User: What surface does the binder cover on this target, a GspE N-terminal domain-containing protein of type II secretion from Phycisphaerae?

Target: MAGIPIGRLLVEQGVLTREQVKHILDVQRSSHRPFGDLAERLYGVDPRAVEDAWVQQYVSRTGAVNLDELDFDPSVLSVINARQAWQFHLMPIKRDEDSIHVATTAPNLIRCVNFATRRFNEPAHFVIASDRQVRQYMMRHYPVPQYVADYAAQMA

Starting binder, a 90-residue minibinder: MNYVEVQDKLKELEEKFDKGEMPSKEIVKEVRKLMKEAWKQMKTSGAMLEWFNLWSELFSFKVAVATYYFKKKFGKEPKNLSELFGEFDQ

The predicted pose of the binder on its target:
């Protein structure tokens, strides 16, 4: 599977040593617990550092996309309203048979995943796009007064 | 299913794909089941981000399997995901 392993990312960031990662992986095989859970339990790793690594791993696996190259289906616009789009920097794109595809930015990904798991009745697949494109699409499909858009950009 | 069980099943399916021991359509069907489980766990588990990452890995593997099948059947790259998965709508 493509992407940078989370353990390697944490070593590169100085959060864990290579030997600590190896120990976590050994324990994981016998305990059947997720890597992030073991990193916190065994070595006191800050959960935020693990979250940041997961975002980086996700972006490295998926890359960033050009939204102009995607098929867009306006029927998905109704899954959120303009307030939600701008609050989360979230732009619905289309459905396939397994999920609704939504676009966001890397800094907003965790907030978007939290929102989708609580509010969507269907799985969400996230594509990462530039802040500029996400805002452009949100303004086109979820128009708001410019002062609202400016405020949302400052809070992102 | 728990997180490790889903990971182990994914690894098993990856090995079967690499060895050609399971039809691509059956692999995609099994991956879809795992994706449903992972999404369910995201909604109910305290390890939401771990399950989200696993869901994303499952999705990426499904695309890889479907792409291999499509290229073998048609001798060309799929144009988009709709064309790619049109062969699996049954």
């Amino acid at each position: 599977m493509a992407g940078i392993p989370i353990g390697r990312l944490l070593v590169e960031q100085g959060v864990l040593t290579r030997e600590q990662v190896k120990h976590i992986l050994d324990v994981q095989r016998s305990s059947h617990r997720p890597f992030g859970d073991l990193a916190e339990r065994l070595y006191g790793v800050d959960p935020r550092a693990v979250e940041d690594a997961w975002v980086q791993q996700y972006v490295s696996r998926t890359g960033a996309v050009n939204l102009d190259e995607l098929d867009f289906d306006p029927s998905v616009l109704s899954v959120i309203n303009a307030r939600q789009a701008w609050q989360f920097h979230l732009m619905p794109i289309k459905r396939d048979e397994d999920s609704i595809h939504v676009a966001t930015t890397a800094p907003n990904l965790i907030r978007c995943v939290n929102f989708a798991t609580r509010r969507f009745n269907e799985p969400a697949h996230f594509v990462i796009a530039s802040d500029r494109q996400v805002r452009q699409y949100m303004m086109r499909h979820y128009p708001v007064p410019q002062y609202v858009a400016d405020y949302a950009a400052q809070m992102a | 299913m728990n997180y490790v069980e889903v990971q182990d099943k994914l690894k098993e399916l990856e090995e079967k794909f690499d060895k050609g021991e399971m039809p691509s359509k059956e692999i995609v069907k099994e991956v879809r089941k795992l994706m449903k489980e992972a999404w369910k766990q995201m909604k109910t588990s305290g390890a939401m981000l771990e399950w989200f990452n696993l869901w994303s890995e499952l999705f990426s593997f499904k695309v890889a399997v479907a792409t291999y099948y499509f290229k073998k059947k048609f001798g060309k790259e799929p144009k988009n995901l709709s064309e790619l998965f049109g062969e699996f709508d049954q």

Expert: It covers a hydrophobic patch including the target's W54, Y58, V113, P123 and F126, bordered by R61 and an acidic stretch from D96 to D98. All structures and binding outcomes here come from computation, not measurement.

User: Would W to F at position 39 bind better or worse than the start?

Expert: Far better, by prediction. On the binder's second helix, W39 lies against the target's A116, T117 and E122 to A124, whereas F39 settles on N121 to P123. The smaller ring may fit this loop more comfortably. This variant becomes the parent sequence.

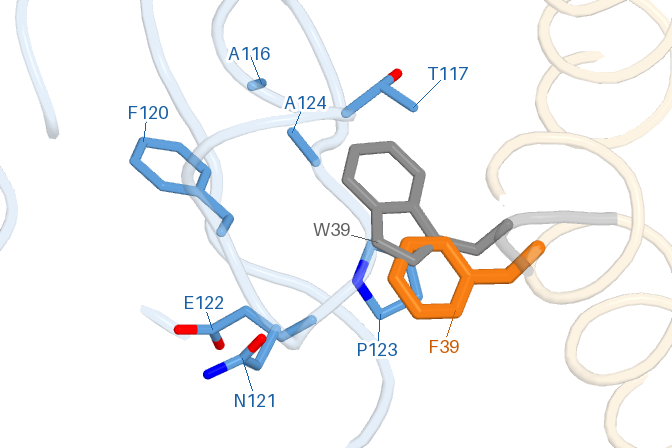
W to F at position 39 beside target T117 and N121 to A124, with the old side chain gray, the new one orange and target residues blue. These views use one predicted model apiece and draw its polar contacts as dashes; the description keeps to bonds found in a majority of the models.

User: Is the binder improved by A to K at position 47?

Expert: It appears not; predicted binding barely changes. Alanine in this binder loop rests on the target's P34, while lysine finds no lasting partner, so that contact seems dispensable. The parent sequence stays.

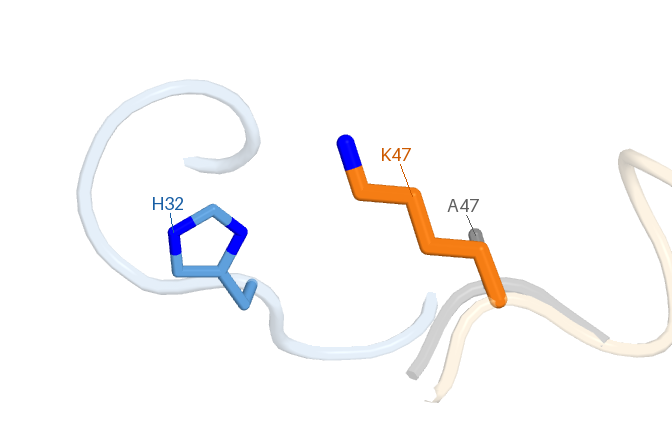
A to K at position 47 near target H32, with the old binder overlaid on the new pose.

User: Do R to K at position 32, F to L at 52, F to Y at 59 and K to Y at 62 together leave binding unchanged?

Expert: No, predicted binding drops sharply, and they are discarded. K32 keeps salt bridges to the target's E97 and D98, and L52 keeps phenylalanine's neighbors. Y59 adds hydrogen bonds to target D96 and H101, while Y62 trades salt bridges for a hydrogen bond to D98. Elsewhere, binder W55 leaves target A124, and binder S56 loses its hydrogen bond to target R61. No single substitution can be blamed.

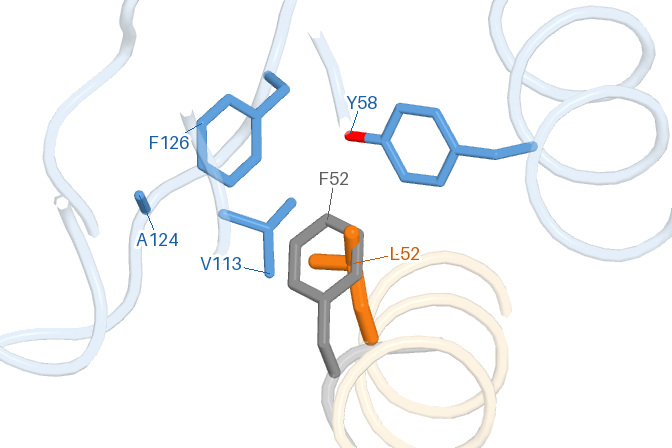
F to L at position 52 among target Y58, V113, A124 and F126.

User: Verdict on E to K at position 50?

Expert: Detrimental in the prediction, so it is dropped. Glutamate, early in the binder's third helix, lies against the target's P34; lysine only grazes R33. A positive charge is plausibly unwelcome beside that arginine.

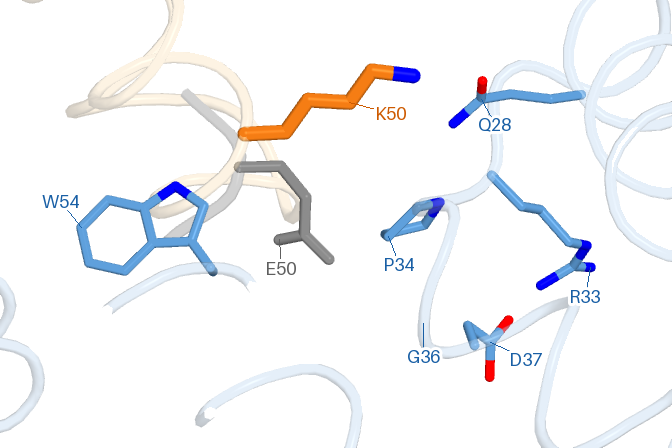
E to K at position 50 near target R33 and P34.

User: Is a variant with E to D at position 50, N to L at 53, S to A at 60 and S to D at 82 a stronger binder?

Expert: No, it is predicted to bind about as well. D50 stays on the target's P34. L53 lies against target W54 and Q57 but gives up asparagine's hydrogen bond to R61, which A60 hardly reaches. D82 gains a salt bridge to target K94. Gains and losses may cancel, and the parent sequence stands.

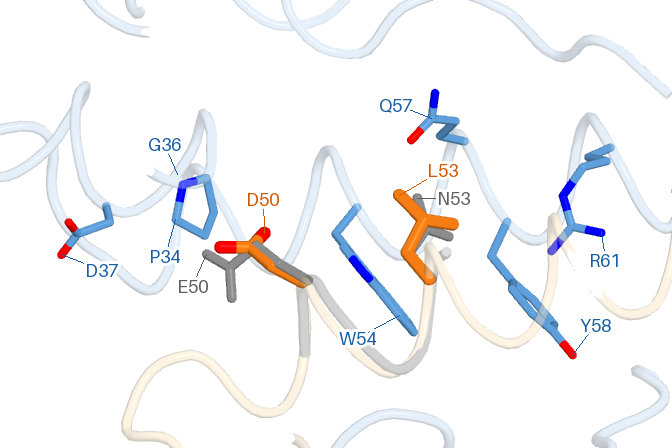
N to L at position 53 and E to D at position 50, with target P34, W54, Q57 and R61.

User: Would E to F at position 14, K to R at 43, F to L at 52 and E to A at 57 bind better or worse?

Expert: Much worse, as modelled, so none is kept. F14 meets the target's M1, R43 preserves lysine's hydrogen bonds to the target backbone, and A57 largely withdraws from target R61. L52 still touches target Y58, V113 and F126. Both variants carrying L52 fare badly, suggesting that this patch prefers an aromatic ring, though neither isolates the substitution.

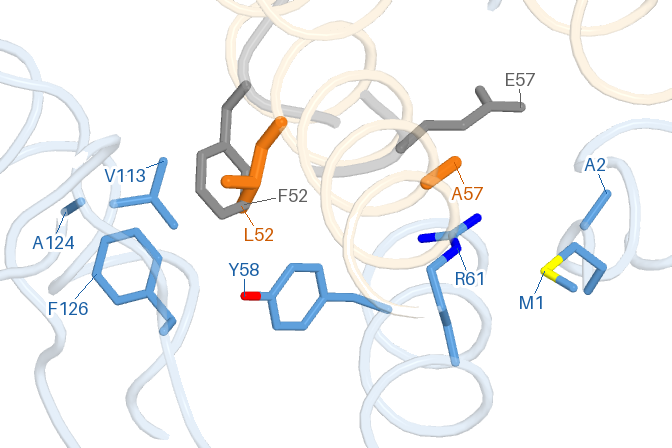
F to L at position 52 and E to A at position 57, with target Y58, R61, V113 and F126.

User: Is the binder improved by W to Y at position 55?

Expert: It appears not; predicted binding worsens greatly. From the third helix, tryptophan spans the target's S99, P123, A124 and H125, but tyrosine reaches only P123. The broad indole seems necessary to cover this surface, and it stays.

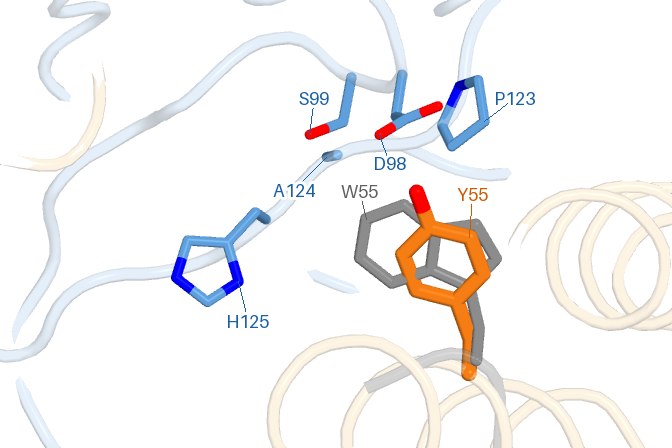
W to Y at position 55 against target S99 and P123 to H125.

User: Does M to W at position 42 leave binding unchanged?

Expert: Yes, essentially, in the prediction. Methionine just brushes the target's T117; tryptophan hydrogen-bonds to it and reaches P123 and A124. However, binder W55 loses A124 and binder R32 loses its salt bridge to target D98, perhaps offsetting the gain. It is not adopted.

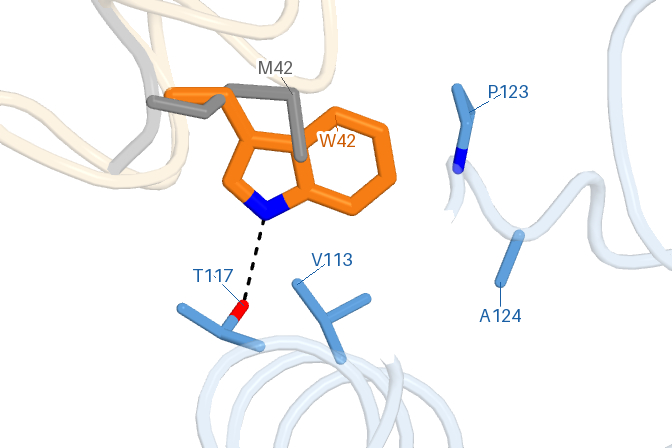
M to W at position 42 near target T117, P123 and A124, with the old binder overlaid on the new pose.

User: Verdict on V to L at position 4?

Expert: Computed to be neutral. This first-helix side chain moves from the target's H32 to R29, apparently swapping one peripheral contact for another. Valine remains.

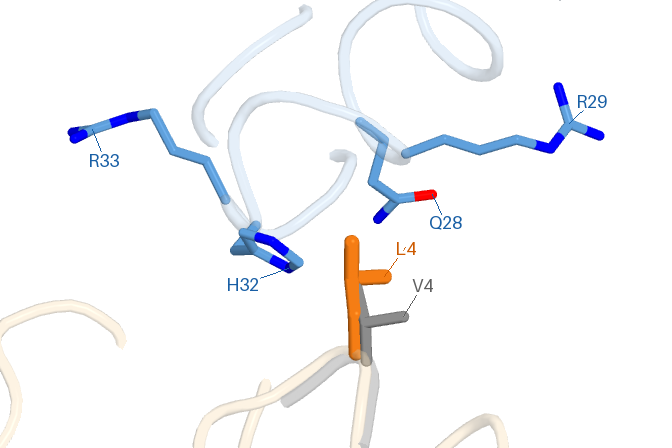
V to L at position 4 beside target R29 and H32.

User: Is the variant with F to W at position 85 a stronger binder?

Expert: Yes, it is predicted to be stronger. Both rings, on the fourth helix, lie against the target's E97, but tryptophan's NH can donate a hydrogen bond, and one forms to D96. Binder D89 also stops crowding the like-charged E97, though binder R32 loses its salt bridge to D98. The new bond and reduced repulsion may explain the gain. W85 joins the parent sequence.

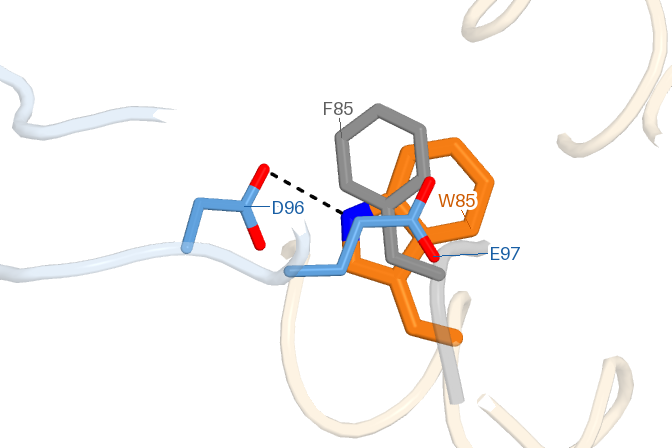
F to W at position 85 beside target D96 and E97.

User: Would F to Y at position 39, A to T at 47, E to D at 50 and N to M at 53 bind better or worse?

Expert: Better, by prediction, and all are carried forward. Y39 keeps a single ring on the target's P123 and adds a hydrogen bond to the E122 backbone. Where the parent's A47 and E50 now lack stable contacts, T47 rests on target R33 and P34, and D50 hydrogen-bonds to Q28 while touching P34 and W54. M53 exchanges a hydrogen bond to target R61 for hydrophobic contact with Y58, keeping W54. The credit belongs to the group.

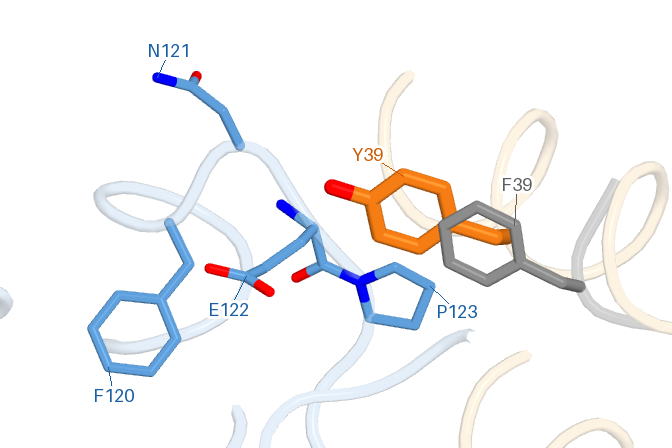
F to Y at position 39 beside target F120 to P123.

User: Is the binder improved by M to R at position 48?

Expert: It appears not; predicted binding holds level. The loop methionine lies across the target's V113, N114 and T117. Arginine gives up V113 but hydrogen-bonds to N114, seemingly an even trade. M48 is retained.

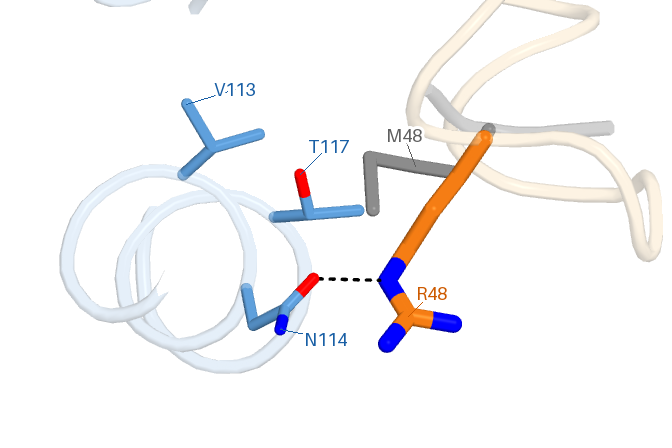
M to R at position 48 against target V113, N114 and T117.

User: Does W to A at position 55 leave binding unchanged?

Expert: No, computed binding falls steeply. Alanine holds none of tryptophan's contacts with the target's S99 and P123 to H125, and binder Y39 also loses its hold on target E122. As with tyrosine, a smaller side chain seems to leave this surface uncovered. W55 stays.

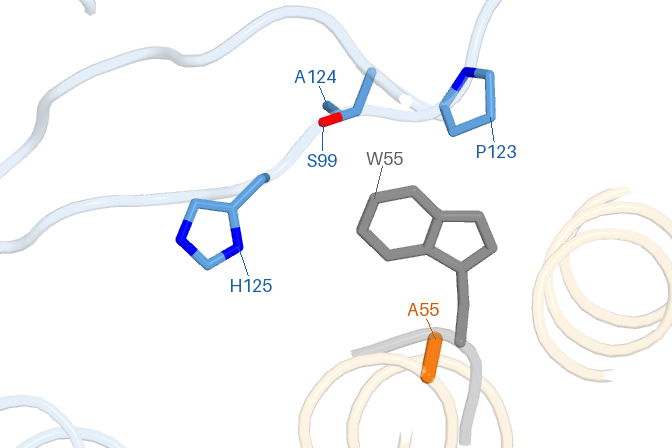
W to A at position 55 facing target S99 and P123 to H125.

User: Verdict on T to L at position 47?

Expert: Neutral, as modelled. Leucine keeps the target's P34 and exchanges R33 for D37. Together with the lysine result, this suggests a tolerant position. The parent sequence keeps threonine.

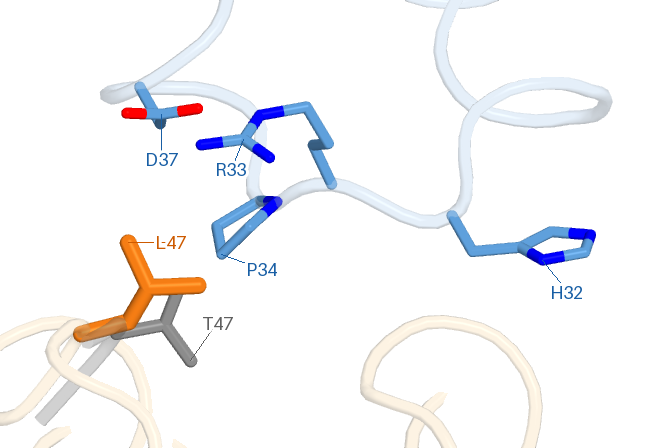
T to L at position 47 near target R33, P34 and D37.

User: Is the variant with M to I at position 42 a stronger binder?

Expert: No, it is expected to bind about as well, and is not kept. Isoleucine sits more fully against the target's T117 than methionine does, but as with tryptophan, extra contact here brings no evident benefit.

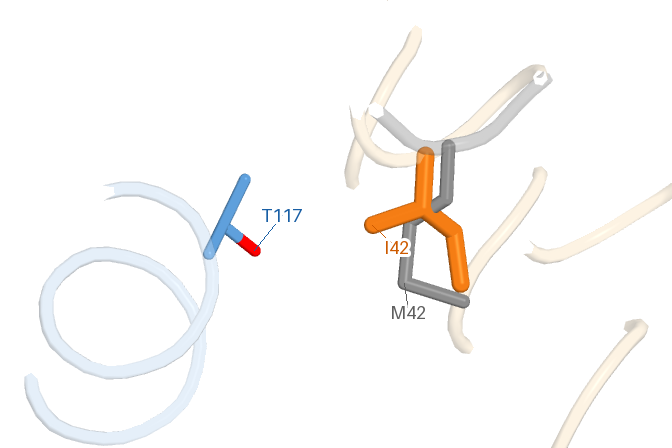
M to I at position 42 beside target T117.

User: Which design comes out best, and what does this target want?

Expert: The best carries Y39, T47, D50, M53 and W85, and is predicted to bind far better than the start, with a confidently modelled interface.

Final sequence: MNYVEVQDKLKELEEKFDKGEMPSKEIVKEVRKLMKEAYKQMKTSGTMLDWFMLWSELFSFKVAVATYYFKKKFGKEPKNLSELWGEFDQ

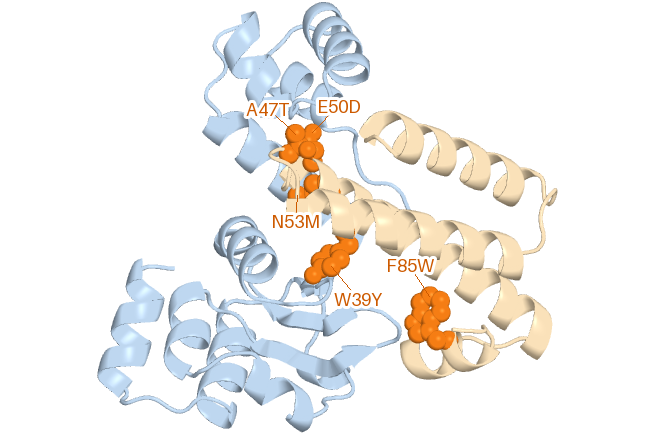
The final complex, with the target pale blue, the binder pale orange and side chains that differ from the start as orange spheres.

The predictions most clearly favor tryptophan at binder position 55, covering the target's S99 and P123 to H125. They also favor a single aromatic ring at 39 against the target's P123 loop, and tryptophan at 85 to hydrogen-bond with its D96. With less certainty, they support F52 on the target's Y58, V113 and F126, M53 on its W54 and Y58, an acidic residue at 50, and positive charges at 32 and 62 facing its E97 and D98. Binder positions 4, 42, 47 and 48 tolerate the substitutions tried. The changes to avoid are shrinking W55, placing lysine at 50 and, tentatively, putting leucine at 52.